# Reshaping a nanobody against a Mobiluncus acetyltransferase

Our target was a GNAT family acetyltransferase from Mobiluncus.

Target sequence: MLRDGVIADAVCLEGAERECFGADAWEREAVASLLVHPDVSVRLSFSESGDLAAWAVWGLGEMSVPLRDLPPADRNQAIPTEARGDRLIRVLSLATRPNWQRKGYATQLLTDGLRRGRDWGYVGAVLEVRSGNKAAQSLYISQGFQVRAQLPFWFQNPAENGLIMVKMFF

Starting nanobody, numbered sequentially along the chain: EVQLLESGGGEVQPGGSLRLSCAASGFTSLVLSQHWYRQAPGKQREWVSTIYEGGSTKYAESVKGRFTISRDNAKNTLYLQMSSLRAEDTAVYYCARLVYDDRPLVVWGQGTLVTVKP

Modelled complex:
Amino acid sequence: MLRDGVIADAVCLEGAERECFGADAWEREAVASLLVHPDVSVRLSFSESGDLAAWAVWGLGEMSVPLRDLPPADRNQAIPTEARGDRLIRVLSLATRPNWQRKGYATQLLTDGLRRGRDWGYVGAVLEVRSGNKAAQSLYISQGFQVRAQLPFWFQNPAENGLIMVKMFF
Amino acid sequence: EVQLLESGGGEVQPGGSLRLSCAASGFTSLVLSQHWYRQAPGKQREWVSTIYEGGSTKYAESVKGRFTISRDNAKNTLYLQMSSLRAEDTAVYYCARLVYDDRPLVVWGQGTLVTVKP
Repeated sequence: MLRDGVIADAVCLEGAERECFGADAWEREAVASLLVHPDVSVRLSFSESGDLAAWAVWGLGEMSVPLRDLPPADRNQAIPTEARGDRLIRVLSLATRPNWQRKGYATQLLTDGLRRGRDWGYVGAVLEVRSGNKAAQSLYISQGFQVRAQLPFWFQNPAENGLIMVKMFF
Repeated sequence: EVQLLESGGGEVQPGGSLRLSCAASGFTSLVLSQHWYRQAPGKQREWVSTIYEGGSTKYAESVKGRFTISRDNAKNTLYLQMSSLRAEDTAVYYCARLVYDDRPLVVWGQGTLVTVKP
């Protein structure tokens, strides 16, 4: 059901992108570049009938986030200086095709990436989400993410506050 | 209106050098990484090099030691210094930016042709 995306998937993913994002969809060439980039993990989830249901894009390595770059937590748990080499895997994108929504595919992809990130030695996961996207926020909360900070006007087109959400693996 | 404009391509003899430039304009979003890709006629676009927001670099094995990616943030310009060029380096070279807005976006330039004569 889950597998890595490969360059041959670019055509199928372009179609899924258009269905999910319309005018904001990535073009085939952009999808292809993400599929081959060494610091990007693209994961695909398929239905039992073999249809592409959902996909996720993860930032690894240099596209991940150093722990020291996160806004401070609530003052209970300051991040020590000696941990500044530790990194968090970044959720760059998570999408489910409309006909497959609310069937657990986004949860499956998120759980998979969090497990892989922990196995690879990351100390947590991080993402940015629009403050008005309550459905996505609820999903992330259900998977153990917590709001770390609100950033005024972080998103554009339209302008909107962003939330930084973090899950620590420990 | 975000734009990436490549320049510096041309014809060169084997063993020669070229410096490609990519001027960026209109960007207000966070830039995660900047890239060079290339595409030879009839082939898939292939990754060449990346410079990340923190300044570290990576290269494809086929160009390592011969190509150097760099940037000038004051001029908002990305560079690819190419040396020891070979016929197999003949391609249209594209710069690209991975930016973060509502979601990651890849913005491409129009490309500049590099021809290495046999």

Every structure here was computed, and every verdict came from a prediction about the interface rather than from a measurement of affinity.

## Mutant 1

We began with Y52H in the nanobody's CDR2 loop and L98I and L105I in CDR3, and the result was a predicted loss. The replacements shrank an aromatic ring and moved two side-chain branches closer to the backbone. Neither design could be placed reliably on the target, so contacts offered no explanation. The starting nanobody remained the template, the best design so far and the basis for the next mutant.

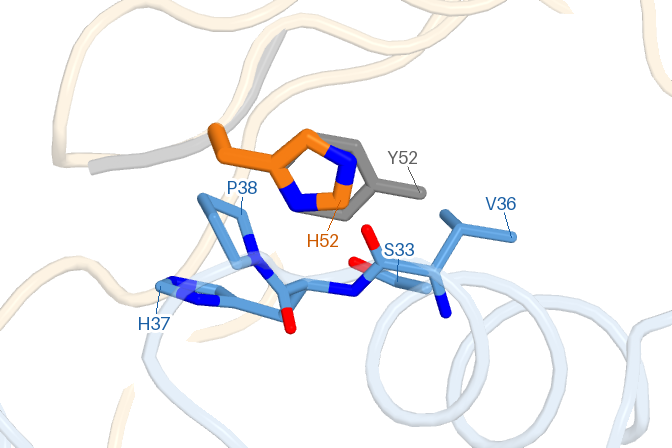
Y52H is overlaid near target residues S33, V36, H37 and P38, with the old side chain in gray, the new one in orange and the target's residues in blue. Throughout, dashed lines are the polar contacts of just the one model drawn; only those that persist from model to model count as bonds in the text.

## Mutant 2

Next came P104V, L105K and V106I, which left the prediction essentially unchanged. This stretch of CDR3 shed a rigid proline, took on a positive charge and gained a slightly longer hydrophobic side chain. Its position on the target was still uncertain, and nothing was carried forward.

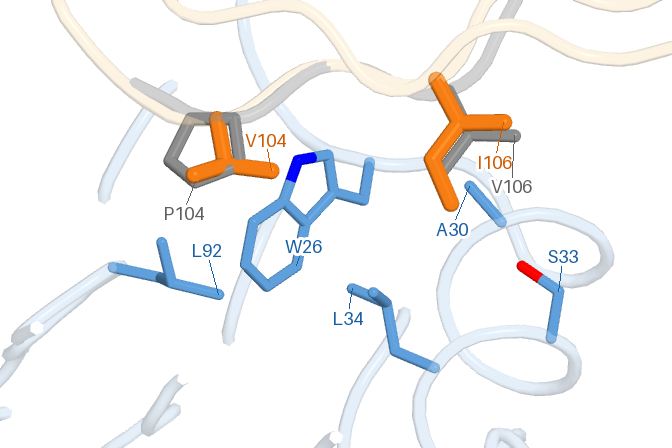
P104V and V106I are shown with target residues W26, A30, L34 and L92.

## Mutant 3

Combining L32I in CDR1 with Y52V and V106T gave a predicted loss. Isoleucine preserved hydrophobic character, whereas valine removed an aromatic ring and threonine introduced a hydroxyl. Without a dependable model of the complex, we could not tell which mattered.

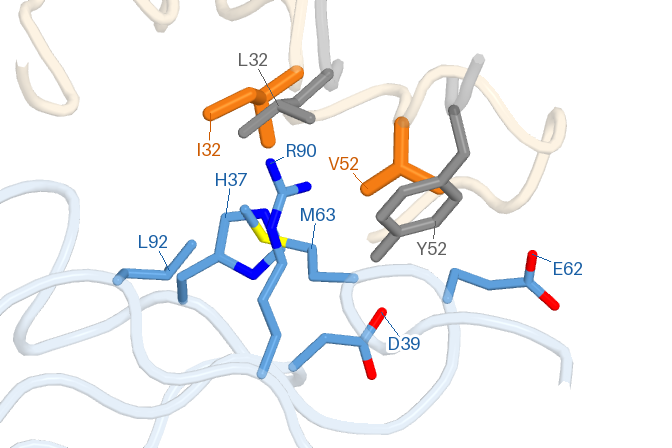
Y52V and L32I appear with target residues H37, E62, M63 and R90.

## Mutant 4

L32Q, D101Y and D102W also produced a predicted loss. Two acidic residues in CDR3 became large aromatics, while CDR1 grew more polar. The bulk or the missing charge might have been responsible, but there were no trustworthy contacts to check.

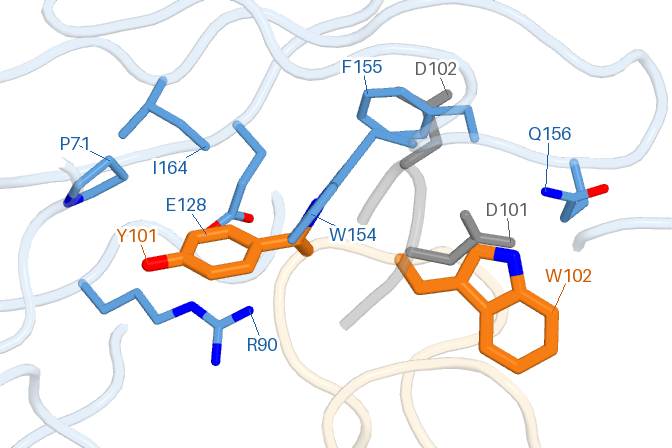
An overlay shows D101Y and D102W with target residues E128, W154, F155 and Q156.

## Mutant 5

With L32W, Y52N and R103Q, we saw a predicted loss against the template. CDR1 acquired a large ring, CDR2 traded its ring for a small amide, and CDR3 gave up a positive charge. How this mutant met the target remained unresolved.

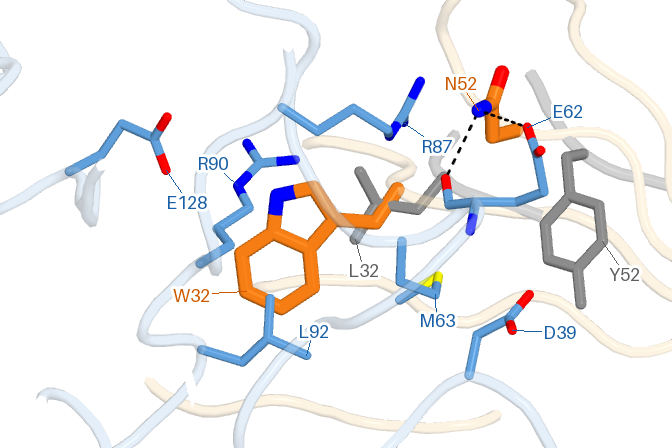
L32W and Y52N are drawn with target residues D39, E62, M63 and R90.

## Mutant 6

The set L32R, S33K and Y52M led to a predicted loss. It put two positive charges side by side in CDR1 and a flexible chain in place of the CDR2 tyrosine. No clear binding arrangement emerged to show why it fell behind.

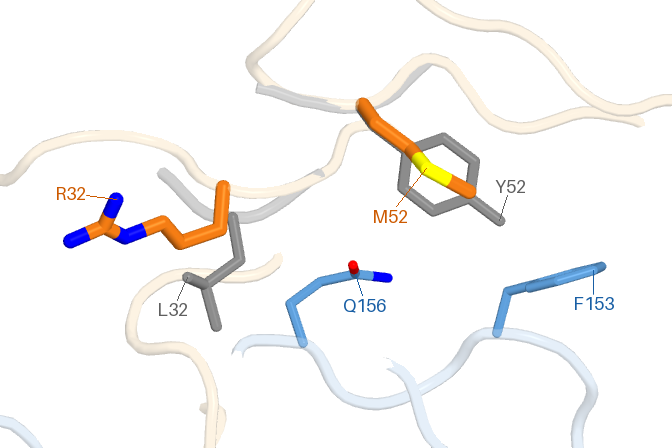
Y52M and L32R are superimposed on the earlier side chains, with target residues F153 and Q156.

## Mutant 7

What about L32E, Y52R and D101V? Here too there was a predicted loss, with no reliable contacts to interpret. Both charges had now fared poorly at binder position 32, which hinted that leucine suited it better, although other replacements had always come along.

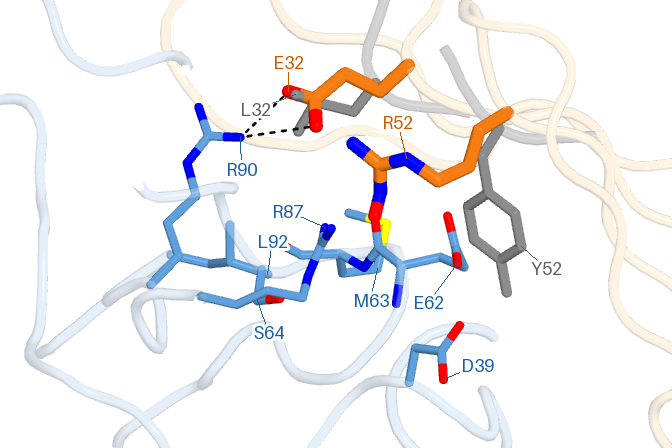
Y52R and L32E are seen with target residues D39, E62, R87 and R90.

## Mutant 8

For S56M, L98D and D101A, the verdict was a predicted loss. In effect, a negative charge moved from the middle of CDR3 to its base, and CDR2 became more hydrophobic. Aspartate is costly to bury, but the uncertain structure left that explanation a guess.

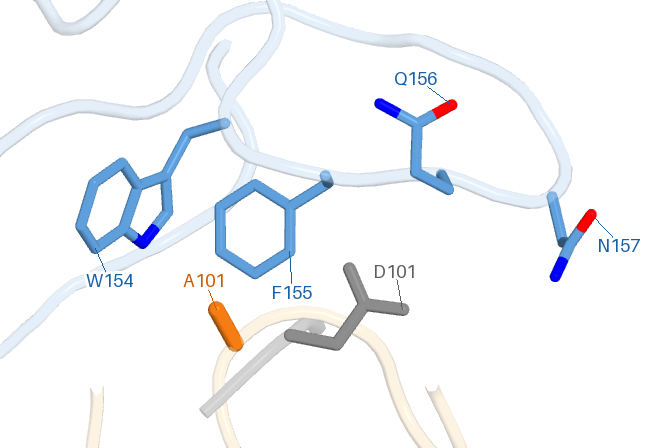
D101A is shown with target residues W154, F155, Q156 and N157.

## Mutant 9

S56R, D101Y and R103V together brought a predicted loss. CDR2 gained an arginine, while CDR3 exchanged an acid and a base for uncharged side chains. The nanobody still had no well-defined place on the target, so the cause stayed open.

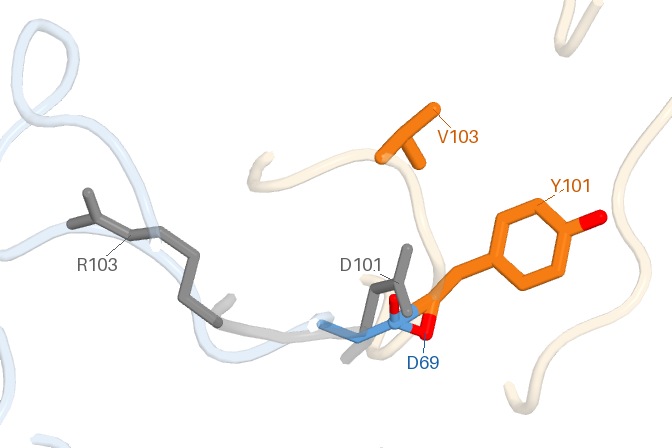
This overlay shows D101Y and R103V with target residue D69.

## Mutant 10

Introducing H35Q, Y52V and R103S resulted in a predicted loss. Each binding loop gave up a ring or a long side chain. That may have left less surface for packing, an inference from chemistry alone.

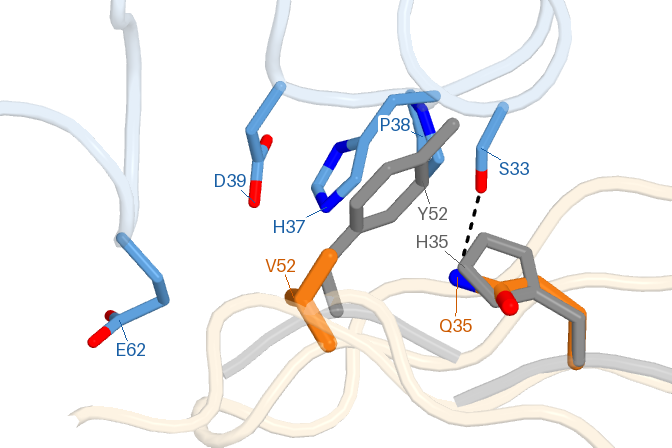
Y52V and H35Q are overlaid with target residues S33, H37, P38 and D39 in view.

## Mutant 11

L32Y, S56N and R103E came out as a predicted loss. The sharpest chemical change was the charge reversal at binder position 103. With no credible complex to inspect, its effect could not be separated from those of the new ring and amide.

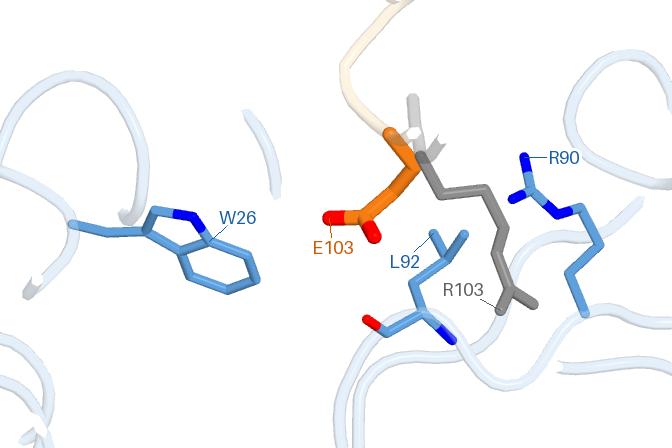
R103E appears in an overlay with target residues W26, R90 and L92.

## Mutant 12

When Y52R, Y100V and R103I were combined, a predicted loss followed. The nanobody lost two tyrosines, which can both pack and form hydrogen bonds, and a positive charge moved from CDR3 to CDR2. The modelled placement was too doubtful to say more.

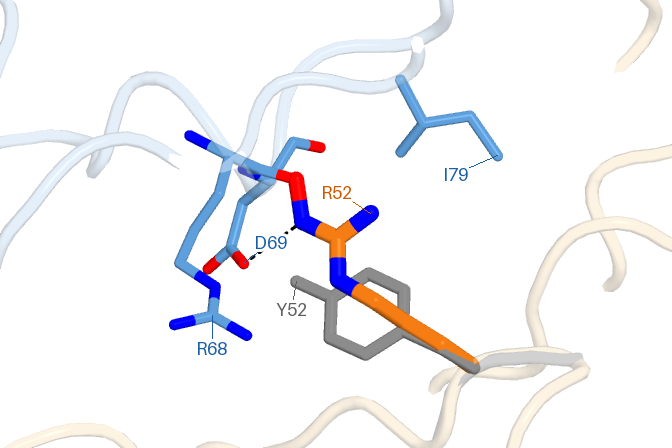
The superimposed view shows Y52R with target residues R68, D69 and I79.

## Mutant 13

The adjacent replacements D101Q, D102W and R103K yielded a predicted loss. Lysine kept the positive charge but lacked arginine's flat guanidinium group, and both neighboring acids disappeared. Again no contacts could be trusted, and the starting nanobody was still the template.

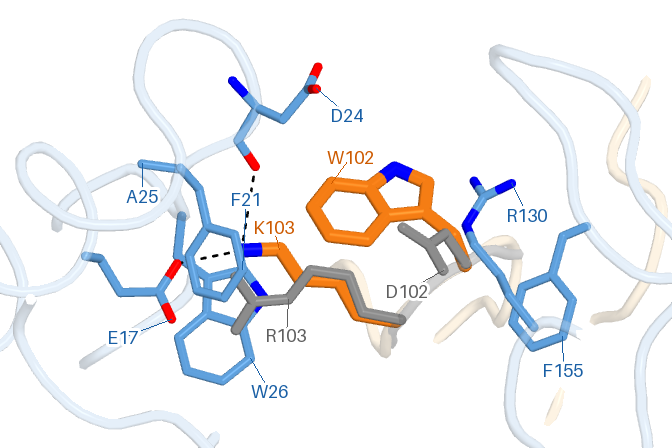
R103K and D102W are drawn with target residues E17, F21, W26, R130 and F155.

## Mutant 14

V31I, P104V and L105K produced a predicted gain, and for the first time the nanobody took a well-defined position on the target. Binder V104 lay against target W26 and L92, with a backbone hydrogen bond to W26 and another linking its backbone to that of L92. Proline has no backbone amide hydrogen and restricts a loop's shape, so valine plausibly made this pairing easier.

Binder K105 only grazed target W26, and binder I31 made no lasting contact. Even so, valine could not take sole credit: mutant 2 had also carried P104V and L105K, with V106I instead of V31I, and had made no headway. I31 may have helped indirectly, but the contacts did not explain the difference. All three replacements entered the new template.

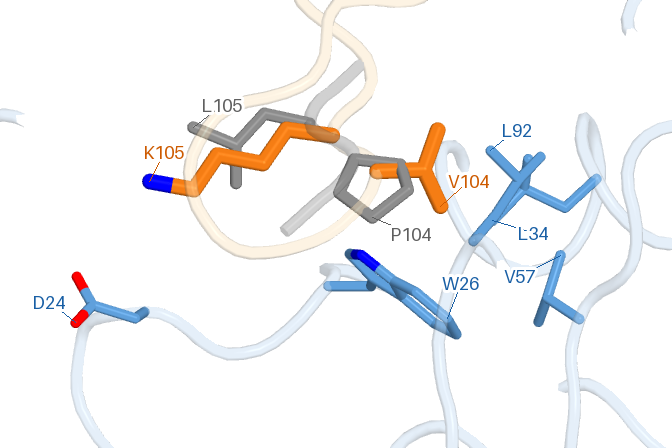
P104V and L105K are shown with target residues D24, W26, L34 and L92.

## Mutant 15

On that template, L32F, S33V and R103F caused a large predicted loss. Beforehand, binder R103 had formed a salt bridge with target E17, rested against F21 and W26, and hydrogen-bonded to S93. Binder L32 had packed against target M63, while binder S33 had only brushed target H37 and M63.

Afterward, the nanobody could no longer be placed with confidence. Phenylalanine offered a ring for packing but could supply neither the salt bridge nor arginine's side-chain hydrogen bonds. That made R103F a likely contributor, although the bulkier CDR1 residues could have shared the blame. The template stayed as it was.

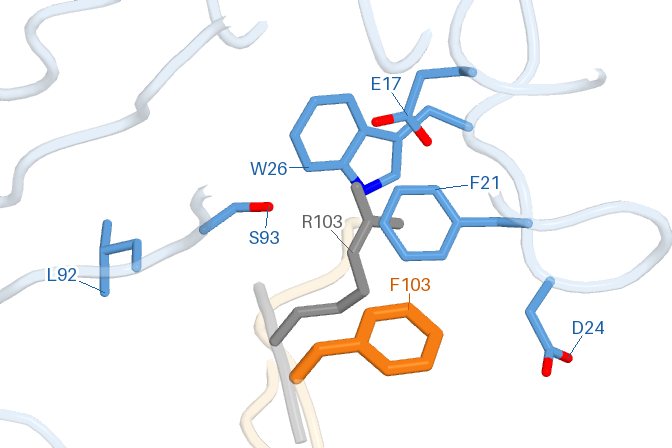
R103F is laid onto the earlier complex with target residues E17, F21, W26 and S93.

## Mutant 16

Q34E, D101S and V106I delivered a large predicted gain. Binder V106 had sat against target A30 and L34, whereas the longer isoleucine met E27, E29 and A30, perhaps using the nonpolar stems of the glutamates. Binder position 34 had no consistent contact before or after. At binder position 101, aspartate had skimmed target F155 and Q156, and serine kept only the light touch on F155.

The whole nanobody also shifted. Its L30 now reached target R90, its L32 made a backbone hydrogen bond to target H37, and its framework Y37 moved from target S33 to E29. In exchange, binder H35 left target H37, and binder R45 left target E29.

The gain may therefore have reflected a better overall fit. No single replacement was isolated, and V106I had brought no evident benefit in the setting of mutant 2. All three were kept.

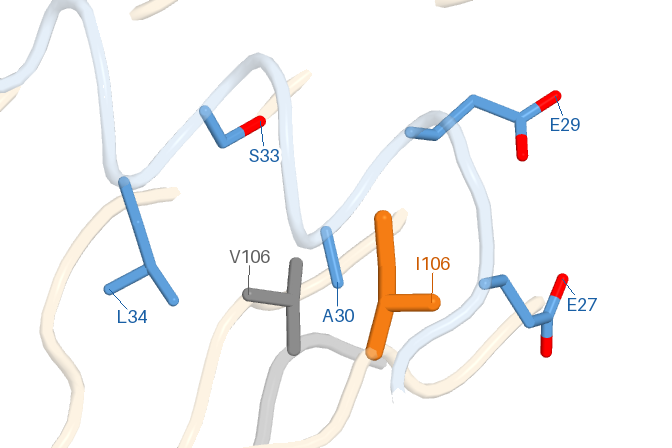
V106I is shown with target residues E27, E29, A30 and L34.

## What the predictions favored

Mutant 16 was the best design overall, with a confidently modelled interface and a large predicted gain over the start. It carried V31I, Q34E, D101S, P104V, L105K and V106I.

Final nanobody: EVQLLESGGGEVQPGGSLRLSCAASGFTSLILSEHWYRQAPGKQREWVSTIYEGGSTKYAESVKGRFTISRDNAKNTLYLQMSSLRAEDTAVYYCARLVYSDRVKIVWGQGTLVTVKP

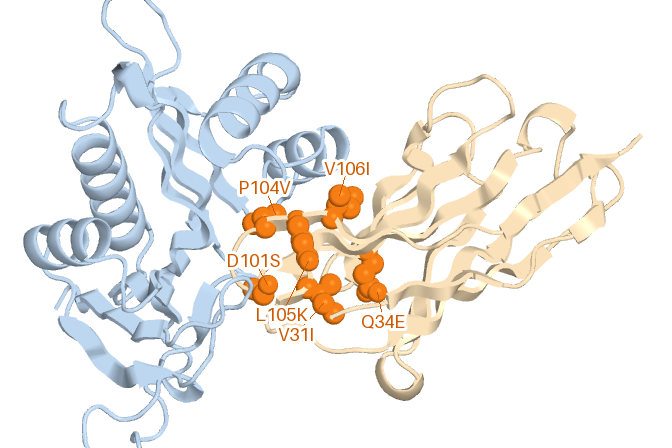
The whole final complex shows the target in pale blue and the binder in pale orange, with side chains that differ from the start as orange spheres.

So what did this target want from a binder? The predictions favored a CDR3 that combined hydrophobic packing with matched charges. Among the binder's aliphatic residues, L98 covered target A30, S33 and L34, and I106 met target E27, E29 and A30. Binder V104 finished against target W26 and L34, retaining its backbone hydrogen bond to W26.

On the polar side, the binder's basic R103 paired with target E17, lay against F21 and W26, and hydrogen-bonded to the backbone of D24. Its acidic D102 paired with target R130 and leaned on F155. Its Y100 offered both packing against target L92 and a hydrogen bond to E128.

Around that loop, binder leucines 30 and 32 met target R90 and M63, respectively. The binder's aromatic Y52 covered target H37 and P38, and its E53 touched target E62 and M63. Framework aromatics Y37 and W108 both rested on target E29, with W108 also hydrogen-bonding to target E27.

As for what to avoid, every mutant that replaced binder L32, Y52, L98, Y100, D102 or R103 showed a predicted loss. Those replacements always came in groups, so the case for each residue remained an inference. On balance, the predictions favored preserving these side chains, especially the salt-bridging pair, alongside branched hydrophobic residues at positions 104 and 106.